Q: The target is a bacterial TfoX N-terminal domain-containing protein.

Target sequence: MKKWKPAPREAVAAFEAAISGLAGAEPRKMFGYSCVFAKGNMFAGLHEAGMVLRLPDEERAEFLGLKGSGQFEPMPGRVMREYVVVPKVLLNAPEKLRAWVEKSLAYVSSLPTKPKKGPSGSKRSKSAKK

Starting binder: GEEEEGEYRFEYKLLDDNGKPIIVFIFETDTDDLEDVKDQIVEAFYDAYGIDVTRSQLEIVKEV

Predicted structure:
Amino acid sequence: MKKWKPAPREAVAAFEAAISGLAGAEPRKMFGYSCVFAKGNMFAGLHEAGMVLRLPDEERAEFLGLKGSGQFEPMPGRVMREYVVVPKVLLNAPEKLRAWVEKSLAYVSSLPTKPKKGPSGSKRSKSAKK
Amino acid sequence: GEEEEGEYRFEYKLLDDNGKPIIVFIFETDTDDLEDVKDQIVEAFYDAYGIDVTRSQLEIVKEV
């Protein structure tokens, strides 16, 4: 039985520094992990694996060339294709990390508005409660 | 804004298609209405990970 743990302290510190003053970033907290969205799409966040970024194909391929990087797999057998885990060398390089976060924001800002969850979710909201 | 919704904490299991636990997690929320909590969890998995979980895949363990 795998239980999700808090994000590593150094990843938390690097994430907070990297999003500080970043125009267009909308902070949220989910499952106890801080993250940032732009127009309904997440582009960076924290997890027990560390700090993660969402990147398009070309930037993702470049990022994965960094030693210690990897694909984000929040649960066994579920790889998030567009997300990468930030390696320790980048957690210790705030200017380079900020530049990658800006690429993630630009990517997500270019995407269409995030689709709503399927039809079964929209009618089962709290509106009919009581 | 920063969320102030940690008033309630629940431990949940996410189950696979066979009803076996995949992960256990803590979910913080401003409500103790368990149907609303499940809806929030379903939305959070979609928003964070693009995963369509169903309410039947969520099993409460305890309030923490």

A: All structures and outcomes here are computed predictions, not experimental measurements.

Q: Is the first trial, with binder mutations Glu11Gly, Tyr49Arg and Ile51Leu, predicted to strengthen or weaken binding?

A: To weaken it greatly, so the starting binder remains the template, our best design so far. No reliable pose emerges. Glu11 had paired with target Lys3, Ile51 touched target Met75, and Tyr49 lay among target Trp4, Phe31, Phe72, Pro74 and Met80. Charge in that hydrophobic pocket is a plausible culprit.

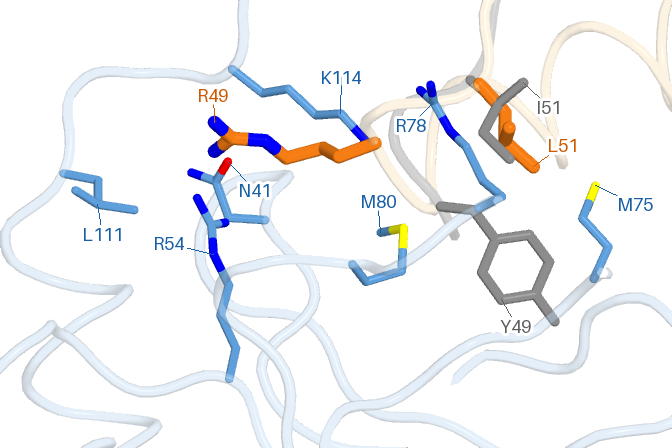
Tyr49Arg and Ile51Leu overlaid on the template's pose near target Met75, Arg78 and Met80, with old side chains gray, new ones orange and target residues blue. Each close-up shows one of several predicted models, with close polar atoms joined by dashes; only those that persist from model to model count as bonds in the text.

Q: Should I worry that Ala44Met, Phe45Arg and Ala48Lys might wreck binding?

A: Yes, binding is predicted to worsen sharply, and the pose becomes uncertain. These helix positions covered target Met30, Phe31, Trp4 and Met75, a nonpolar surface that probably accommodates the added charges poorly.

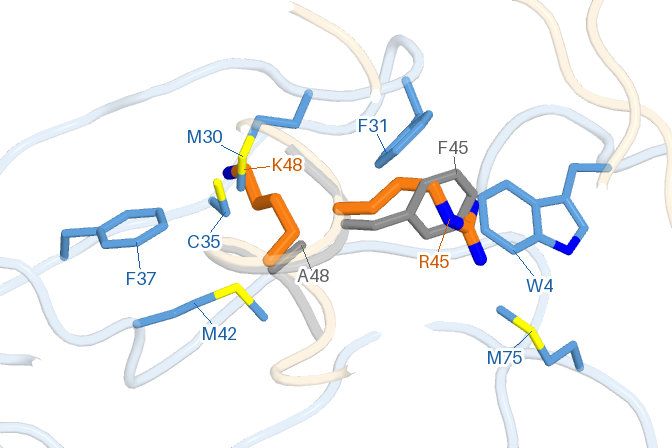
Ala48Lys and Phe45Arg overlaid on the template's pose near target Trp4, Met30 and Phe31.

Q: Do Val42Glu, Tyr46Glu and Asp47Gln leave binding intact?

A: Yes, predicted binding is essentially untouched, and the template stays. On the helix, Glu46 forms a salt bridge with target Lys114, perhaps offsetting the loss of Tyr46's hydrogen bonds and Asp47's bridge to target Arg28. Binder positions 42 and 52 also let go of target Lys117.

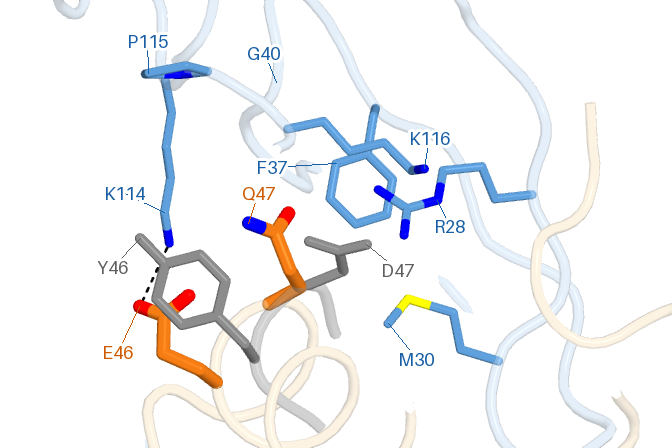
Asp47Gln and Tyr46Glu with target Arg28, Phe37 and Lys114.

Q: Do Ile22Leu, Asp33Leu and Asp52Leu improve binding?

A: No, they make predicted binding worse. Strand residue 22 leaves target Met75 and only grazes Pro76, while Leu52 cannot keep aspartate's salt bridge to target Lys117. Position 33 has no lasting contact either way. The binder shifts and Tyr46 loses its hydrogen bonds, suggesting that the lost contacts helped seat it.

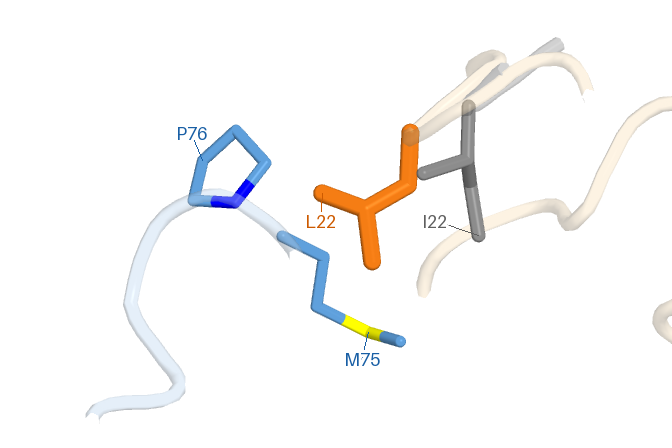
Ile22Leu with target Met75 and Pro76.

Q: Are Asp36Ile, Phe45Met and Ala48Met expected to strengthen or weaken binding?

A: To weaken it greatly, leaving no dependable pose. In the template's helix, Phe45 touches target Trp4, Phe31 and Met75, Ala48 touches target Met30, and Asp36 has no stable contact. Methionines seem reasonable on such a surface, so the contacts don't explain this.

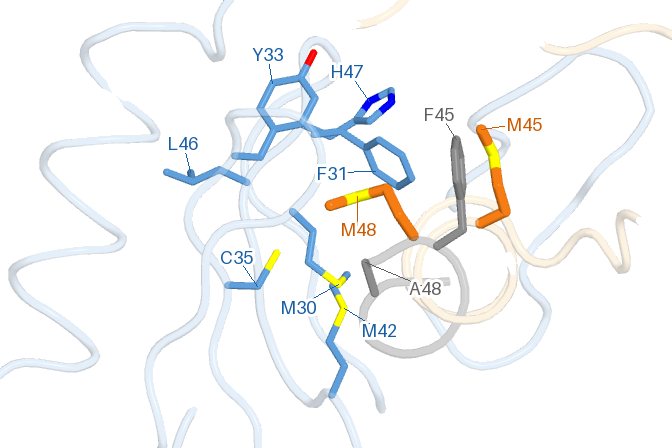
Ala48Met and Phe45Met with target Met30, Phe31 and Met42.

Q: I'm worried Glu11Gln, Asp33Glu and Ile51Met might ruin binding. Should I be?

A: No, they seem to leave predicted binding alone, and the template is unchanged. Gln11 gives up the salt bridge to target Lys3, and binder Val24 loses its backbone hydrogen bonds to target Lys2 and Trp4. In the loop, Met51 keeps target Met75 and adds Arg78, which may compensate. Position 33 stays uninvolved.

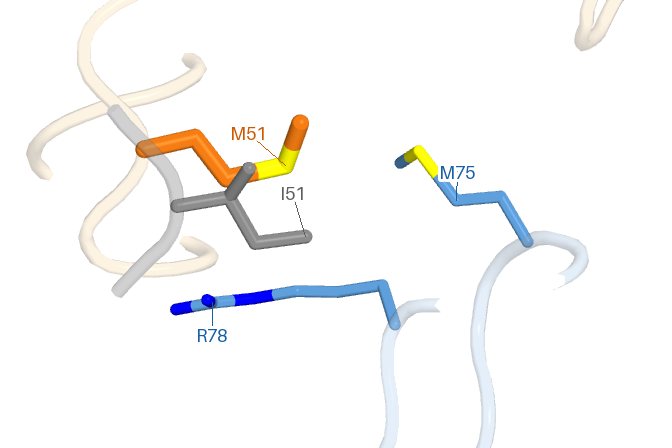
Ile51Met with target Met75 and Arg78.

Q: Does binding survive Glu3Asp, Glu11Arg and Asp52Glu intact?

A: No, the prediction is impaired binding. Strand residue 11 now puts a positive charge beside target Lys3, probably turning attraction into repulsion. Glu52 keeps the bridge to target Lys117 and Asp3 makes no lasting contact, though binder Tyr46 also loses its hydrogen bond to target Pro115.

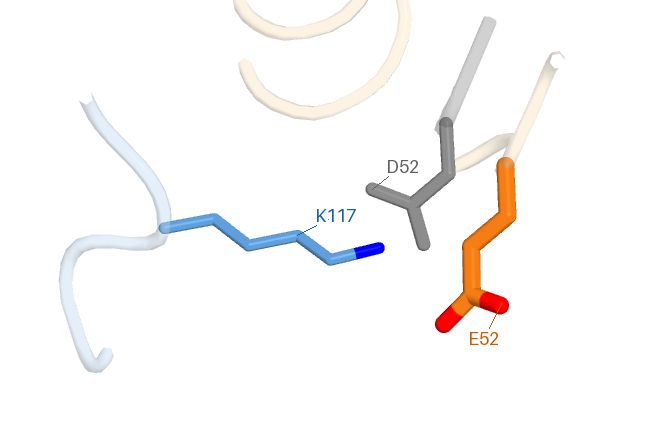
Asp52Glu with target Lys117.

Q: Do Tyr46Phe, Asp47Asn and Tyr49Arg improve binding?

A: No, predicted binding is far worse, with no trustworthy pose. Tyr46 had hydrogen-bonded to target Lys114 and Pro115, and Asp47 paired with target Arg28. Both were replaced earlier at no net cost, so suspicion falls again on arginine in Tyr49's aromatic pocket.

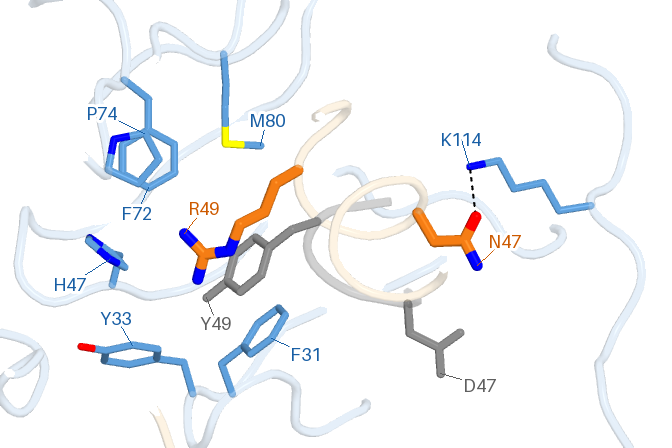
Tyr49Arg and Asp47Asn with target Phe31, Phe72 and Lys114.

Q: Are Ile23Val, Phe45Met and Ile51Leu predicted to strengthen or weaken binding?

A: To strengthen it, and all three enter the template. Val23 keeps target Trp4 and Met45 keeps target Phe31, though both leave Met75. Leu51 holds target Met75 and reaches Arg78, which now also hydrogen-bonds to the backbone of binder Tyr49. Smaller hydrophobic side chains at 23 and 45 may let this region settle closer, but no mutation can be credited alone.

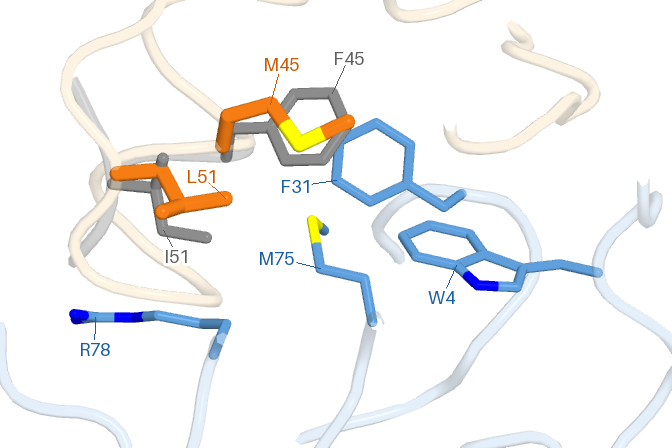
Phe45Met and Ile51Leu with target Trp4, Phe31, Met75 and Arg78.

Q: Should I fear for binding with Val24Lys, Ala48Arg and Tyr49Phe?

A: Yes, it is predicted to worsen. Lys24 preserves the strand's backbone pairing but brings positive charge near target Lys3. Arg48 reaches beyond target Met30 to Phe31, Cys35 and Met42, and hydrogen-bonds to the target Leu46 backbone, yet burying its charge probably costs more than that earns. Phe49 gains target His47 but loses Met80 and the bond to Arg78.

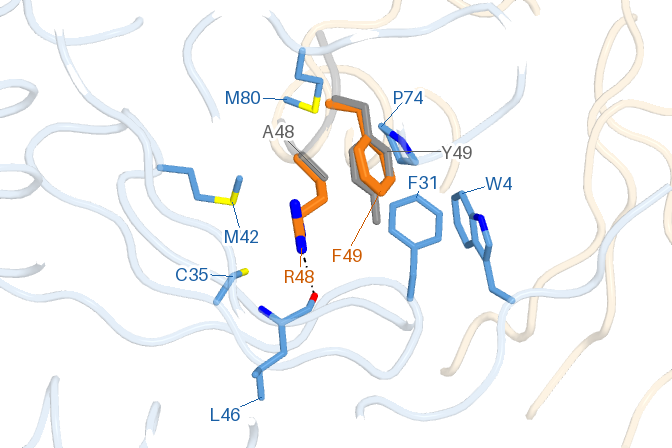
Tyr49Phe and Ala48Arg with target Trp4, Phe31, Met42 and Leu46.

Q: Do Leu14His, Glu28Lys and Arg55Glu leave binding intact?

A: No, they severely impair predicted binding, and the pose is unresolved. Strand residue Leu14 had rested on target Met75, Glu28 brushed target Lys29, and loop residue Arg55 sat near target Arg124. Losing hydrophobic packing or placing lysine near lysine could hurt, although reversing the charge at 55 looks helpful on paper.

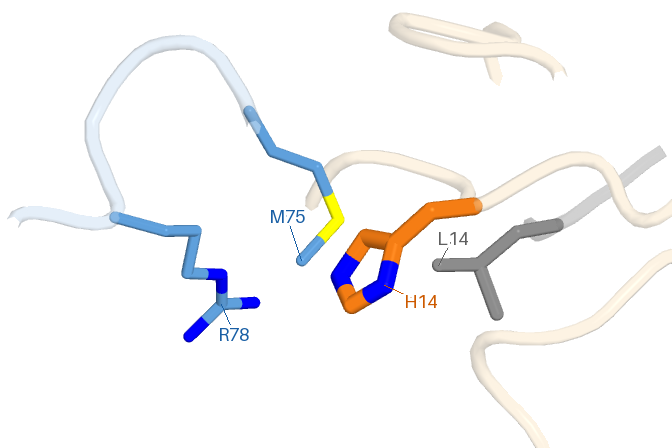
Leu14His with target Met75 and Arg78.

Q: Do Lys13Tyr, Tyr49His and Arg55Trp improve binding?

A: No, modelled binding is much worse, again without a settled pose. Lys13 had lain against target Met1, and Arg55 near target Arg124. Histidine is smaller and more polar than tyrosine and may fill the pocket at 49 poorly, but the other mutations could matter too.

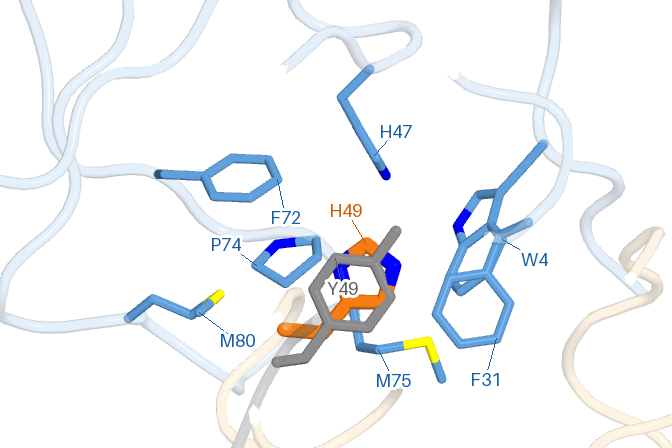
Tyr49His with target Trp4, Phe31, Phe72 and Met80.

Q: Are Phe25Tyr, Asp47Phe and Ala48Phe predicted to strengthen or weaken binding?

A: To weaken it drastically, and the binder cannot be placed reliably. Tyr25 adds a hydroxyl where the strand met target Trp4 and Phe31, and Phe47 removes the bridge to target Arg28. Rigid rings at both 47 and 48 may also crowd target Phe37 and Met30.

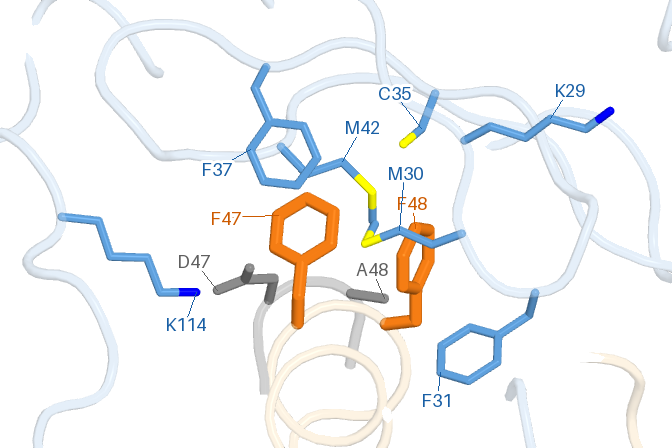
Asp47Phe and Ala48Phe overlaid on the template's pose near target Met30, Phe31 and Phe37.

Q: I'm worried about Leu14Ile, Asp36Glu and Arg55Leu. Should I be?

A: Yes, predicted binding falls steeply, and the contacts don't explain why. Ile14 still touches target Met75, Glu36 makes no lasting contact, and Leu55 removes a like charge near target Arg124. Binder Lys13 does leave target Met1. Each of the mutated positions has featured in another large loss, so they might support the binder's own fold.

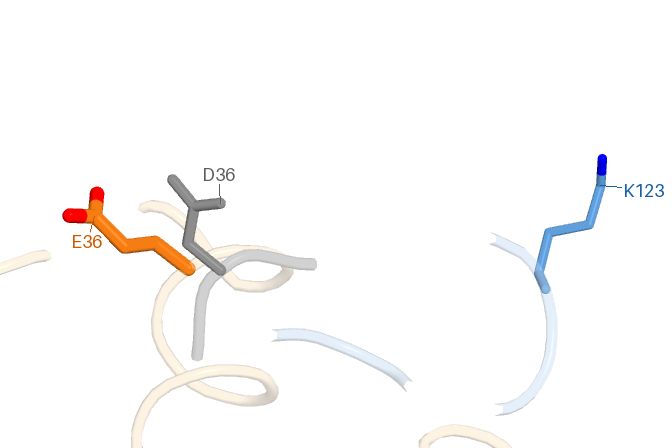
Asp36Glu with target Lys123.

Q: Do Asp39Glu, Ala48Met and Tyr49Phe leave binding intact?

A: Yes, and they improve predicted binding, giving a new template. Where alanine touched only target Met30, Met48 also reaches Phe31, Tyr33, Cys35 and Met42. Flexible and uncharged, it plausibly suits this recess better than arginine. Phe49 keeps the pocket contacts and adds target His47, so the hydroxyl seems dispensable. Glu39 merely skims target Pro119. With both methionines now accepted, Asp36Ile becomes the likelier cause of their earlier joint loss.

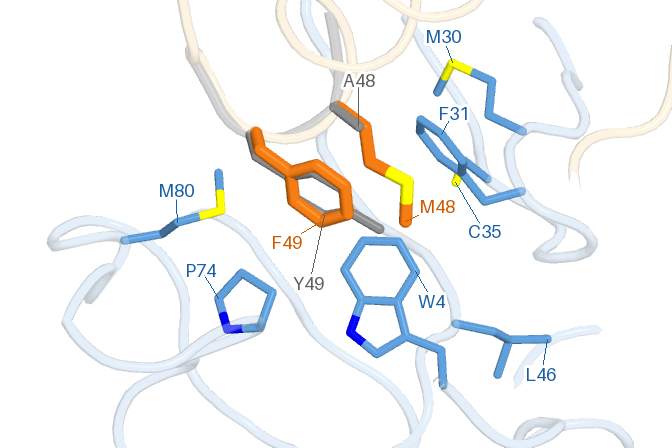
Tyr49Phe and Ala48Met with target Trp4, Met30, Phe31 and Met80.

Q: Do Glu4Phe, Val24Met and Gly50Asp improve binding?

A: Yes, according to the prediction, and they join the template. Loop residue 4, previously uninvolved, now lies against target Met30. Met24 retains valine's contacts and backbone pairing. Asp50 keeps the backbone bond to target Arg78 and adds a salt bridge to Lys114. The new packing and charge pairing may both contribute.

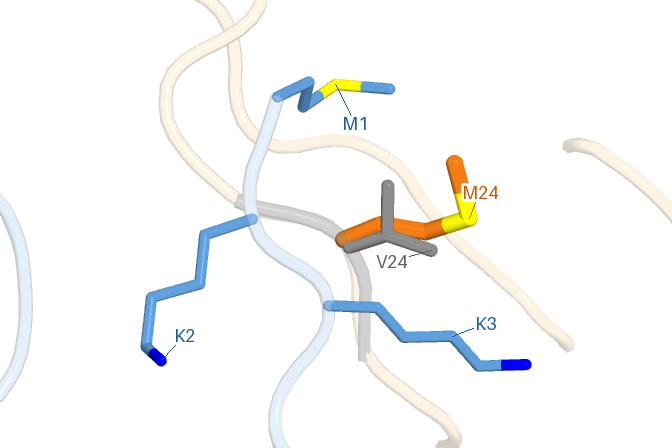
Val24Met with target Met1, Lys2 and Lys3.

Q: Are Gly6Phe, Lys13Ile and Val53Ile predicted to strengthen or weaken binding?

A: To strengthen it, so they are kept. Phe6 meets target Lys29 where glycine had no stable contact, and binder Phe4 now lies along target Pro27, Arg28 and Lys29. The rings probably cover the nonpolar stretches of those side chains. Ile13 keeps target Met1 without lysine's charge, while Ile53 only brushes target Lys117.

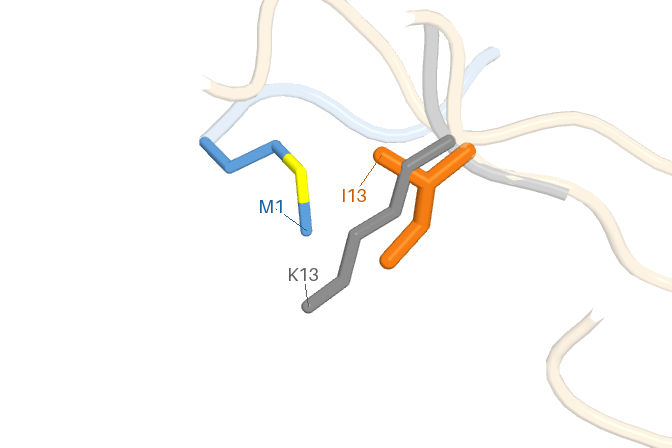
Lys13Ile with target Met1.

Q: Which design is best overall?

A: That last template, with a confidently modelled interface and far better predicted binding than the start.

Final binder: GEEFEFEYRFEYILLDDNGKPIVMFIFETDTDDLEDVKEQIVEAMYDMFDLDITRSQLEIVKEV

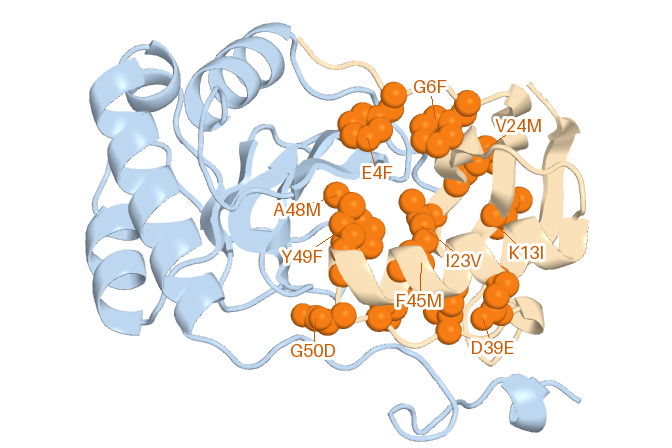
The final complex, with the target pale blue, the binder pale orange and side chains that differ from the start as orange spheres.

Q: What does this target want from a binder?

A: The predictions favor a hydrophobic center. Binder Phe49 fills the pocket around target Trp4, Phe31 and Phe72, where tyrosine also fits. Flexible Met48 reaches target Met30 and Met42, while Phe25, Phe27, Ala44 and Met45 cover target Phe31. Binder Ile22 and Leu51 hold target Met75, and a nonpolar residue at 24 pairs its backbone with target Lys2 and Trp4.

At the rim, they favor acids facing the target's basic residues: binder Glu11 to Lys3, Asp47 to Arg28, Asp50 to Lys114 and Asp52 to Lys117, though some of these can be traded away. Binder Tyr46 hydrogen-bonds to target Lys114 and Pro115, and phenylalanines at 4 and 6 extend the interface over target Pro27 to Lys29.

They disfavor positive charge at binder positions 11, 24, 45, 48 and 49, histidine at 49, and paired rings at 47 and 48. Binder Leu14, Asp36 and Arg55 seem best left alone. Because mutations always came in groups, each of these preferences is an inference.